Designing an antibody Fv against ribosomal protein L25

The target is 50S ribosomal protein L25 from Enterobacterales: MNKIKIFKRKITGKKSNKLLRINDKIPAIIYGNKKKEIPIFINSKDLLNINNDLLNNKYKIIQLINEKNELIRVKISDIQYHPFKLTKIYHIDFLRL

The starting Fv, numbered sequentially along each chain: VH: QVQLQESGPGLVKPSETLSLTCTVSGFIPEYYFDHWVRQAPGKGLEWLGVITEFGEPGYNTPFTSRLTISVDTSKNQFSLKLSSVTAADTAVYYCARAKHNALAHWGQGTLVTVSS VL: EIVLTQSPDFQSVTPKEKVTITCRASQSVGKFLHWYQQKPDQSPKLLIKHATTLQSGIPSRFSGSGSGTDFTLTINSLEAEDAATYYCQQFASGIYTFGQGTKLEIK

Predicted structure:
């Protein structure tokens, strides 16, 4: 099973989101399990396998690996696509297991 | 809890521009898309267009020459202008905010009548 | 342009019956289809997103199924409050098209 590399965001907001997307990075968030939310980004190329399965495999367990090589087990709780460029993922909500 | 409210003139003369504003209050997520939808009396729902929080609009094909959607994120507002209106543009106009590409939050709608 | 055709246009229904509404797309929309309920003089309300995902706060008697071109909204035990017009909506083309609507009335 592929692990997906994630990067913790220090700066969030509209301008930061735009800059990430210009550089082919997707903003996302990890929440749930009574822990603090973690805003992250993902390189869009690392989502190719997820994109093929997203709506059919929404509840599939995914392993995220951070910059400290720590694993976080999650499911995709929701996905936001660009409203009219539907091959582009705009944002992902990850729910901790 | 998010709330949307349409505002603007309820009566517009033919050939003039219909102008509406939607004010969004309550929880404001970092990323969202805002839509306009209308419904002529006794008819179905008709999608007009969408705008991203960065001001990038997408329009339904019949409206591309007449419709402008804009956003003012500092006021948490977005607007609709429909030029050269006719009686066929008489409808209830709804604003809606999408999360994850579904229109989860709707305003109560405002009737706009195009009449002399 | 993707056209959504709902069936039936109108149905008179009895409480506690199972009701099925269909939506057919002129070309594949994958799972990029939503269902909405609109009661008289009210704004539409999102029921189901992505063909099958029931929205929070919507009664479990509502369910959705399908992918591609053929979609179904099911109400397993109709209640009087479910009298409304139901719309499907696709967004697969980047244009958010609604079906023509299905009106349910109570006998």
């Amino acid at each position: 099973m592929n692990k997906i590399k994630i990067f913790k965001r220090k700066i969030t907001g509209k301008k930061s989101n735009k800059l990430l997307r210009i550089n082919d990075k997707i903003p996302a968030i990890i929440y749930g399990n009574k822990k603090k939310e973690i805003p992250i980004f993902i390189n869009s190329k690392d989502l190719l396998n997820i994109n093929n399965d997203l709506l059919n495999n929404k509840y599939k367990i995914i392993q995220l690996i951070n910059e400290k090589n720590e694993l976080i087990r999650v499911k995709i709780s929701d996905i936001q696509y660009h409203p009219f460029k539907l091959t582009k993922i705009y944002h992902i909500d990850f729910l901790r297991l | 809890q998010v709330q949307l409210q349409e505002s603007g003139p309820g009566l517009v003369k033919p050939s003039e521009t219909l102008s509406l504003t939607c004010t969004v209050s309550g929880f404001i997520p970092e990323y969202y898309f805002d839509h306009w939808v209308r419904q002529a009396p006794g008819k179905g729902l008709e999608w007009l267009g969408v705008i991203t929080e960065f001001g990038e609009p997408g329009y339904n094909t019949p409206f591309t020459s007449r419709l402008t959607i804009s956003v003012d994120t500092s006021k948490n507002q977005f607007s609709l202008k429909l030029s050269s209106v006719t009686a066929a543009d008489t409808a209830v106009y709804y604003c809606a905010r999408a999360k994850h590409n579904a229109l989860a939050h709707w305003g109560q709608g405002t009737l706009v009548t195009v009449s002399s | 342009e993707i056209v959504l055709t709902q069936s039936p246009d109108f149905q008179s229904v009895t409480p506690k019956e199972k009701v099925t509404i269909t939506c057919r797309a002129s070309q594949s929309v994958g799972k990029f289809l939503h269902w909405y309920q609109q009661k008289p003089d009210q704004s539409p309300k999102l029921l189901i997103k992505h063909a099958t995902t029931l929205q929070s706060g919507i009664p479990s008697r509502f369910s959705g199924s399908g992918s591609g071109t053929d979609f179904t909204l099911t109400i397993n035990s109709l209640e009087a409050e479910d009298a409304a017009t139901y719309y499907c909506q696709q967004f697969a083309s980047g244009i958010y098209t609604f079906g023509q609507g299905t009106k349910l009335e109570i006998k």

Every structure here is computed, and every verdict on binding comes from those models rather than from measurement.

Is heavy-chain T52Q a good idea or a bad idea for binding? A bad idea, as predicted binding drops. In the starting design, this CDR-H2 threonine rests against target P83. The glutamine candidate cannot be placed on the target reliably, so its contacts are unknown. A longer, more polar side chain may fit poorly beside the proline ring.

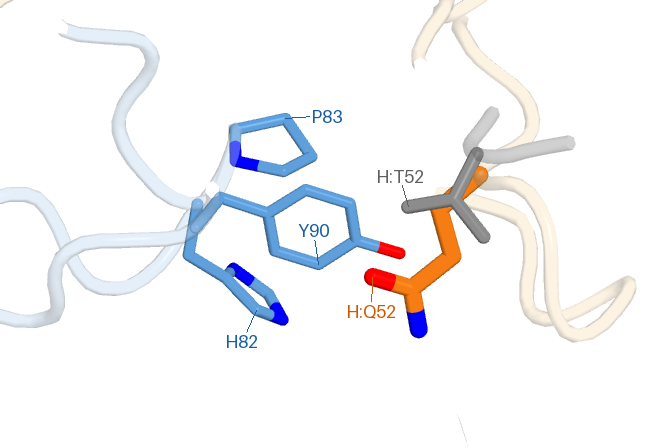
Heavy-chain T52Q near target H82, P83 and Y90, with the old side chain gray, the new one orange and target residues blue. Each close-up shows one of several predicted models, with close polar atoms joined by dashes; some don't hold up in repeat predictions, and the text doesn't count them.

What happens to affinity when heavy-chain Y31H and light-chain K31Q are introduced together? Predicted affinity holds steady, and neither mutation is kept. The CDR-H1 tyrosine lies against target Q80, Y90 and H91 and hydrogen-bonds to H91. Histidine keeps both interactions with H91 and exchanges the others for a hydrogen bond to target R21, perhaps an even trade. In CDR-L1, the lysine only grazes target L55 and N56, and glutamine makes no lasting contact.

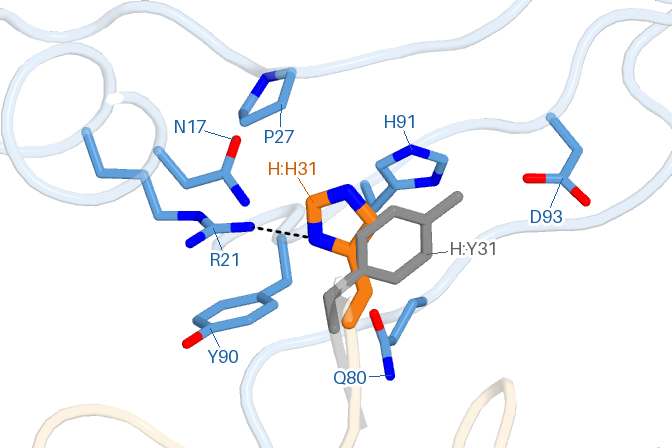
Heavy-chain Y31H among target residues including R21, Q80, Y90 and H91.

How does the heavy-chain P57G candidate fare compared with the running best? About equally in the models, so proline stays. Both residues merely brush target F84 from CDR-H2. Neighboring heavy-chain E56 loses its contact with that ring, but neither this loss nor glycine's greater flexibility carries an evident cost.

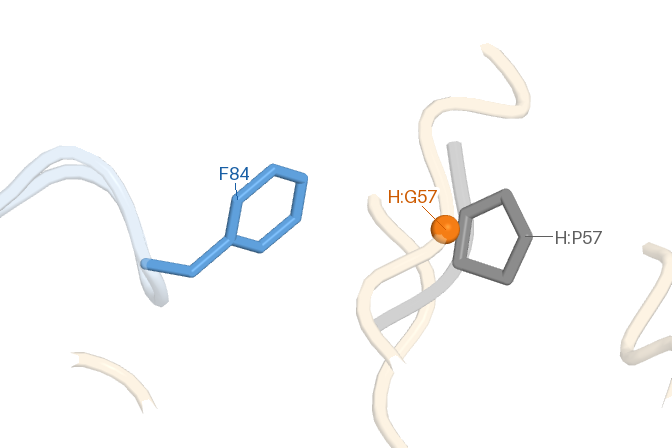
Heavy-chain P57G beside target F84.

If the running best acquires heavy-chain P57E instead, which way does binding move? Probably nowhere: the prediction stays flat and the mutation is set aside. Glutamate also just skims target F84, and heavy-chain E56 again loses its contact there. With two such different replacements tolerated, this position seems peripheral.

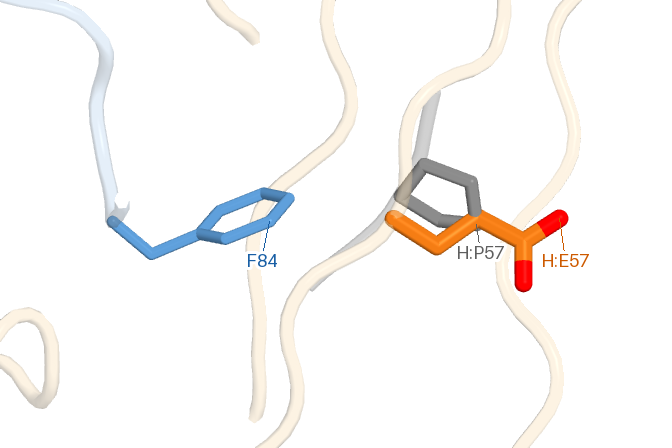
Heavy-chain P57E beside target F84.

Is heavy-chain T52F likely to hurt the interaction? Yes, predicted binding weakens, and the starting design remains the running best. A bulky ring replaces the threonine that touches target P83, and the model settles on no dependable binding geometry. Since a polar and an aromatic replacement both do worse, limited space is a likelier explanation than polarity.

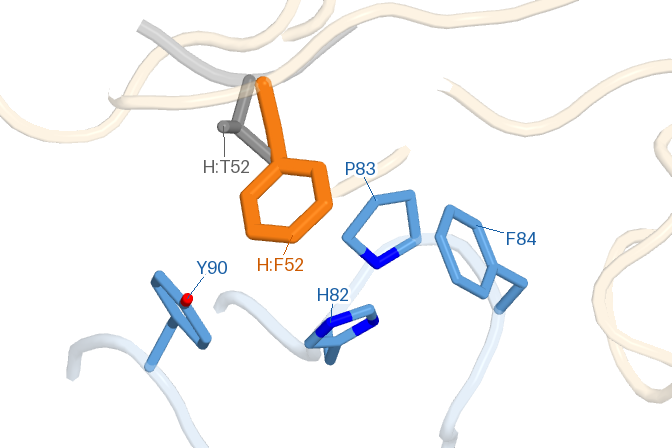
Heavy-chain T52F near target H82, P83, F84 and Y90.

What about heavy-chain H100F, good idea or bad? A good idea: predicted affinity rises, and this candidate becomes the running best. The CDR-H3 histidine touches target D78 and hydrogen-bonds to it. Phenylalanine gives up that bond but lies across target D78, I79, Q80 and D93, while its backbone still bonds to Q80. The broader packing appears to outweigh both the lost bond and another that disappears between heavy-chain Y31 and target H91. Even polar residues offer carbon surfaces for a ring to cover.

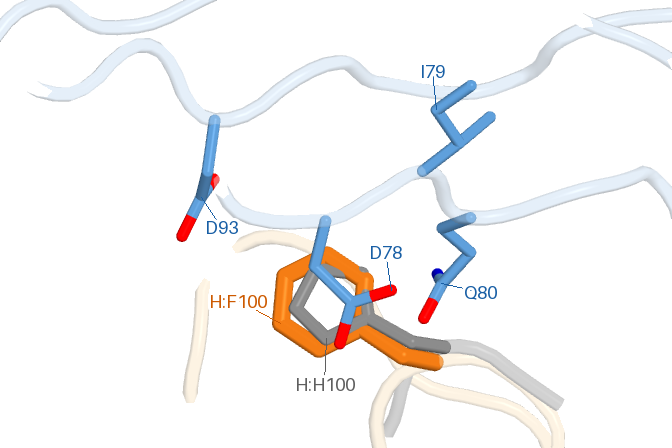
Heavy-chain H100F with target D78, I79, Q80 and D93.

What happens to affinity with heavy-chain E30D and light-chain G94S? Computed affinity falls, and both are dropped. The CDR-H1 glutamate touches target G13 and N17, hydrogen-bonding to N17 and to the backbone of G13. The shorter aspartate still touches G13 but loses that backbone bond, and its link to N17 is now a backbone hydrogen bond. In CDR-L3, glycine scarcely meets target P83, F84 and L86, whereas serine presses on F84, and light-chain F91 loses its packing against target L86. Either mutation could be responsible.

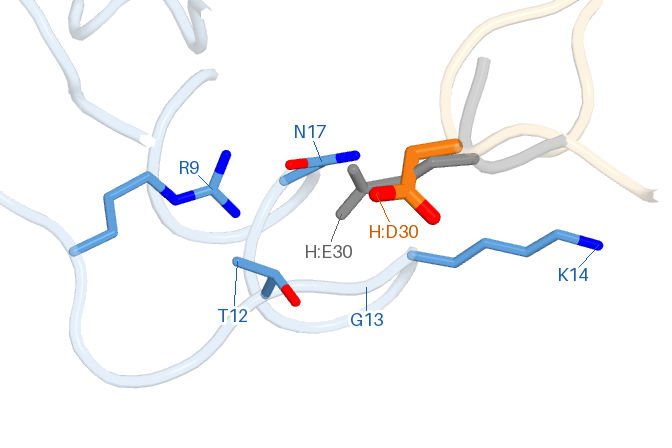
Heavy-chain E30D near target R9, T12, G13, K14 and N17.

How does a candidate with light-chain F91I and G94L compare with the running best? It is predicted to fare worse and is discarded. In CDR-L3, isoleucine hardly reaches target L86, where phenylalanine sits snugly, while leucine leans on target F84, which glycine only grazes. Heavy-chain Y31 regains its bond to target H91 and light-chain K31 meets target L55, yet these gains do not compensate. Both candidates that replace this glycine have declined, hinting that the loop needs its small size or flexibility, though neither isolates it.

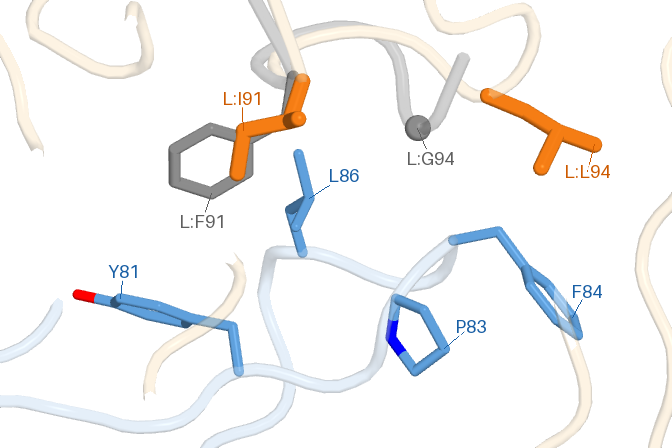
Light-chain F91I and G94L with target Y81, P83, F84 and L86.

Suppose the running best acquires heavy-chain F100E: where does binding go? Downward, the models suggest, so phenylalanine stays. Glutamate keeps the backbone bond to target Q80 and adds a salt bridge to target K58 and a hydrogen bond to the backbone of target I79. However, its packing shrinks to target D78 alone, placing two negative charges together, and light-chain K49 loses its salt bridge to that aspartate. Repulsion and lost coverage probably outweigh the gains, which include heavy-chain Y31 meeting target Y90 and light-chain H50 meeting target L55.

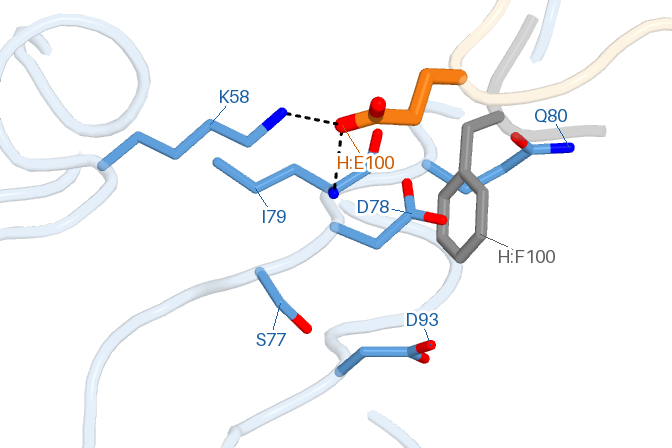
Heavy-chain F100E among target residues including K58, D78, I79 and Q80.

Would heavy-chain F33Q hurt the interaction? No, it is expected to stay about the same, and the running best is unchanged. The CDR-H1 phenylalanine covers target Q80, P83 and Y90. Glutamine retains the P83 contact and hydrogen-bonds to the backbone of target Y81. Meanwhile, heavy-chain Y31 settles against target Y90 and bonds to target H91, which may help make up for the missing ring.

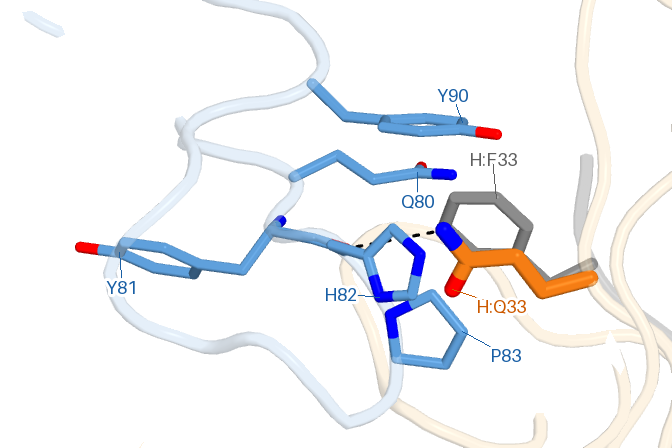
Heavy-chain F33Q with target Q80, Y81, H82, P83 and Y90.

Is pairing heavy-chain F100H with light-chain G94S a good idea or a bad one? A bad one: predicted binding drops sharply, and the pair is rejected. It removes both the ring spanning target D78, I79, Q80 and D93 and the glycine near target P83, F84 and L86. No trustworthy arrangement of the complex emerges, so new contacts cannot explain the size of the fall. Two unfavorable changes may be compounding.

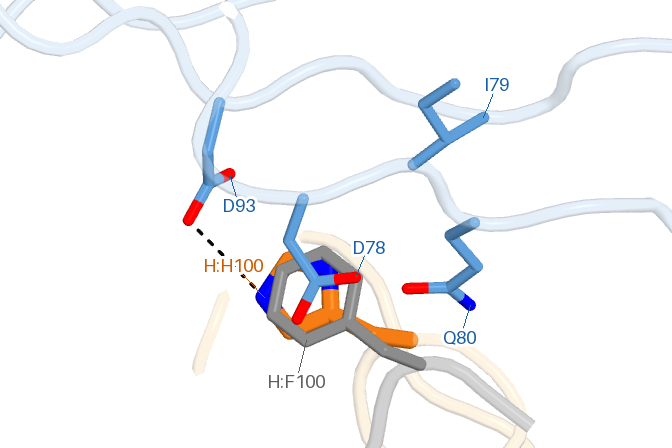
Heavy-chain F100H with target D78, I79, Q80 and D93.

What does heavy-chain G58H do to affinity? Modelled affinity holds steady, so glycine is retained. Histidine turns a glancing CDR-H2 contact with target F84 into real packing, and heavy-chain Y31 recovers its hydrogen bond to target H91. The contacts do not explain why these additions bring no benefit.

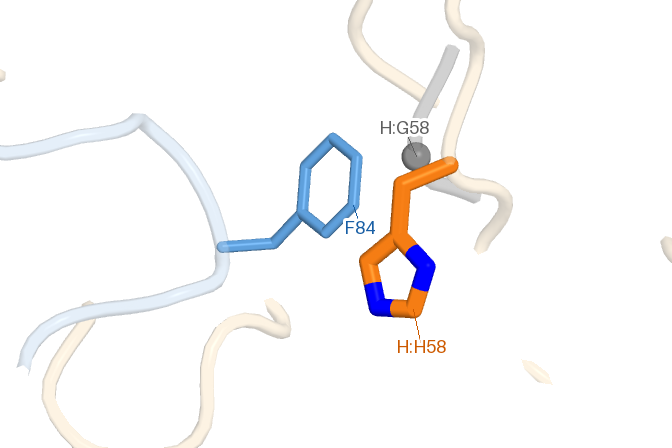
Heavy-chain G58H beside target F84.

How does the candidate carrying heavy-chain P29Y and F54D fare? Better, by prediction, and both mutations join the running best. In CDR-H1, proline makes no consistent target contact, while tyrosine just reaches target H91 and D93. In CDR-H2, phenylalanine lies against target K14 and K18; aspartate keeps the K18 contact and hydrogen-bonds to target Y90. An acid plausibly suits this lysine-rich patch. Heavy-chain F100 also extends onto target H91, and light-chain K31 meets target N57. Neither mutation can be credited alone.

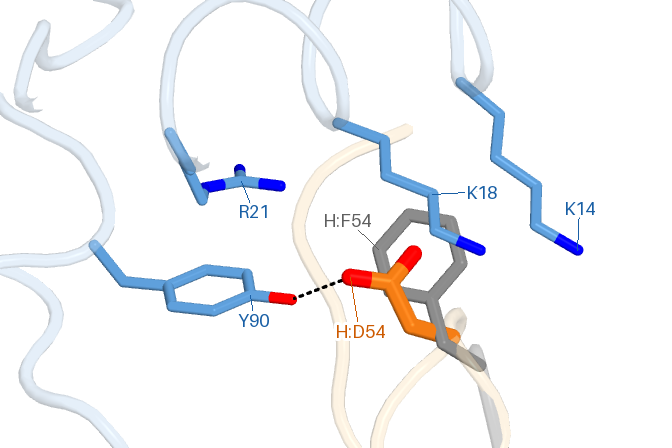
Heavy-chain F54D with target K14, K18, R21 and Y90.

If heavy-chain Y29L and light-chain K49Y are added, which direction does binding take? Probably neither, as the prediction is flat, and they are not carried forward. Leucine replaces tyrosine's faint contacts with packing against target Y31 and D93. In the light-chain framework, lysine's salt bridge to target D78 gives way to tyrosine resting on target K58. Elsewhere, heavy-chain A98 takes over from heavy-chain Y31 in making a backbone bond to target Q80, heavy-chain D54 reaches target K14, and heavy-chain E53 loses a salt bridge to target R21. The gains and losses seem to cancel.

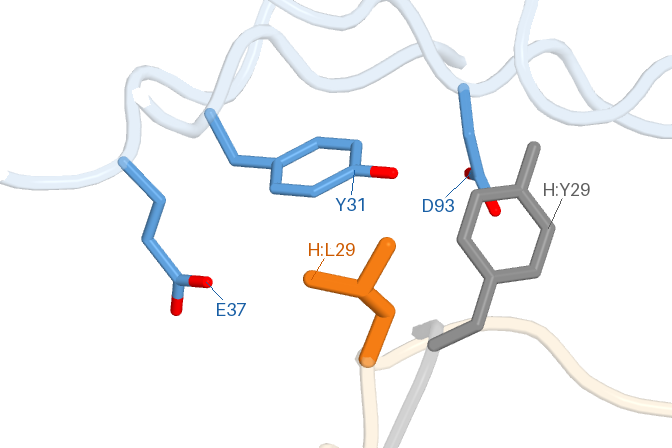
Heavy-chain Y29L near target Y31, E37 and D93, with the old binder laid onto the new pose.

Is heavy-chain F100H on its own likely to hurt? Yes, predicted binding weakens, and phenylalanine stays. Histidine restores the hydrogen bond to target D78 and keeps the backbone bond to target Q80, but surrenders packing against target I79, Q80, H91 and D93. Light-chain K31 also leaves target N57. Coverage again seems worth more here than a polar bond. The steeper fall alongside light-chain G94S suggests that serine adds its own cost, although the two backgrounds differ.

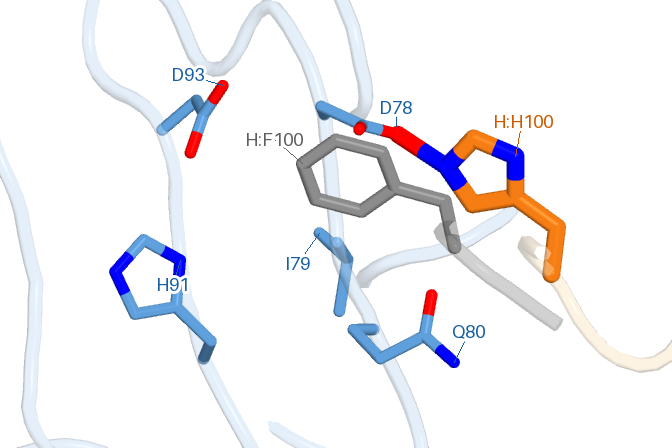
Heavy-chain F100H with target D78, I79, Q80, H91 and D93.

Are light-chain L33F and F91L together a good idea or a bad idea? A good idea: predicted affinity rises, and both are kept. Neither residue at light-chain position 33, in CDR-L1, has a stable target contact. The new CDR-L3 leucine only brushes target L86, against which phenylalanine packs, and light-chain K31 loses target N57. The contacts therefore do not explain the gain. The pair might repack the Fv internally, but that is conjecture.

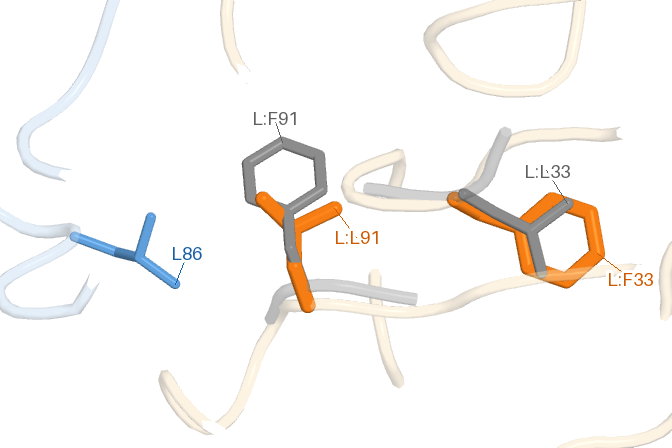
Light-chain F91L and L33F, shown with target L86.

The overall best carries heavy-chain P29Y, F54D and H100F with light-chain L33F and F91L. It is predicted to bind far better than the starting design, with moderate confidence in the modelled interface.

Its sequence is: VH: QVQLQESGPGLVKPSETLSLTCTVSGFIYEYYFDHWVRQAPGKGLEWLGVITEDGEPGYNTPFTSRLTISVDTSKNQFSLKLSSVTAADTAVYYCARAKFNALAHWGQGTLVTVSS VL: EIVLTQSPDFQSVTPKEKVTITCRASQSVGKFFHWYQQKPDQSPKLLIKHATTLQSGIPSRFSGSGSGTDFTLTINSLEAEDAATYYCQQLASGIYTFGQGTKLEIK

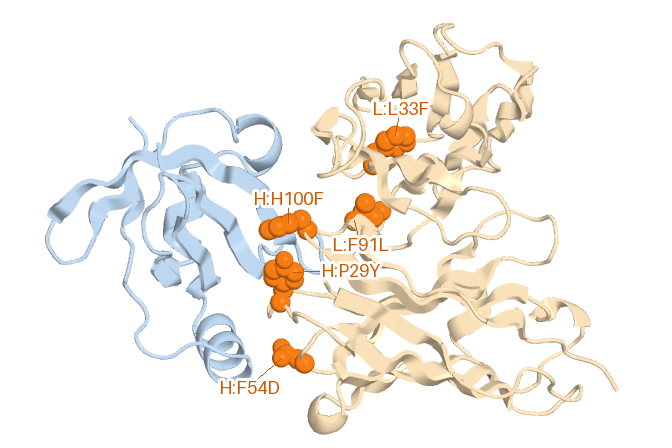
The whole final complex, with the target pale blue, the binder pale orange and side chains that differ from the start as orange spheres.

What, then, does this target want from a binder? The predictions favor covering the target stretch from D78 to L86, along with nearby Y90, H91 and D93. The clearest preference is a nonpolar ring at heavy-chain position 100, where phenylalanine beats histidine and glutamate. Heavy-chain F33, V50 and T52 and light-chain Y96 surround target P83, while heavy-chain N101 and light-chain F32 hold target Y81. Glutamine can stand in for heavy-chain F33, but heavy-chain position 52 does best with compact threonine.

Around this center, the favored design matches charges: heavy-chain E53, D54 and E56 meet target R21, K18 and K85, and light-chain K49 pairs with target D78. Heavy-chain E30 and Y31 add hydrogen bonds near the target's N-terminus. Heavy-chain Y29 with D54, and light-chain F33 with L91, are supported only as pairs. Mutations at heavy-chain positions 57 and 58 offer little. The predictions argue against enlarging heavy-chain T52, against an acid at heavy-chain position 100 beside target D78 and, more tentatively, against replacing light-chain G94.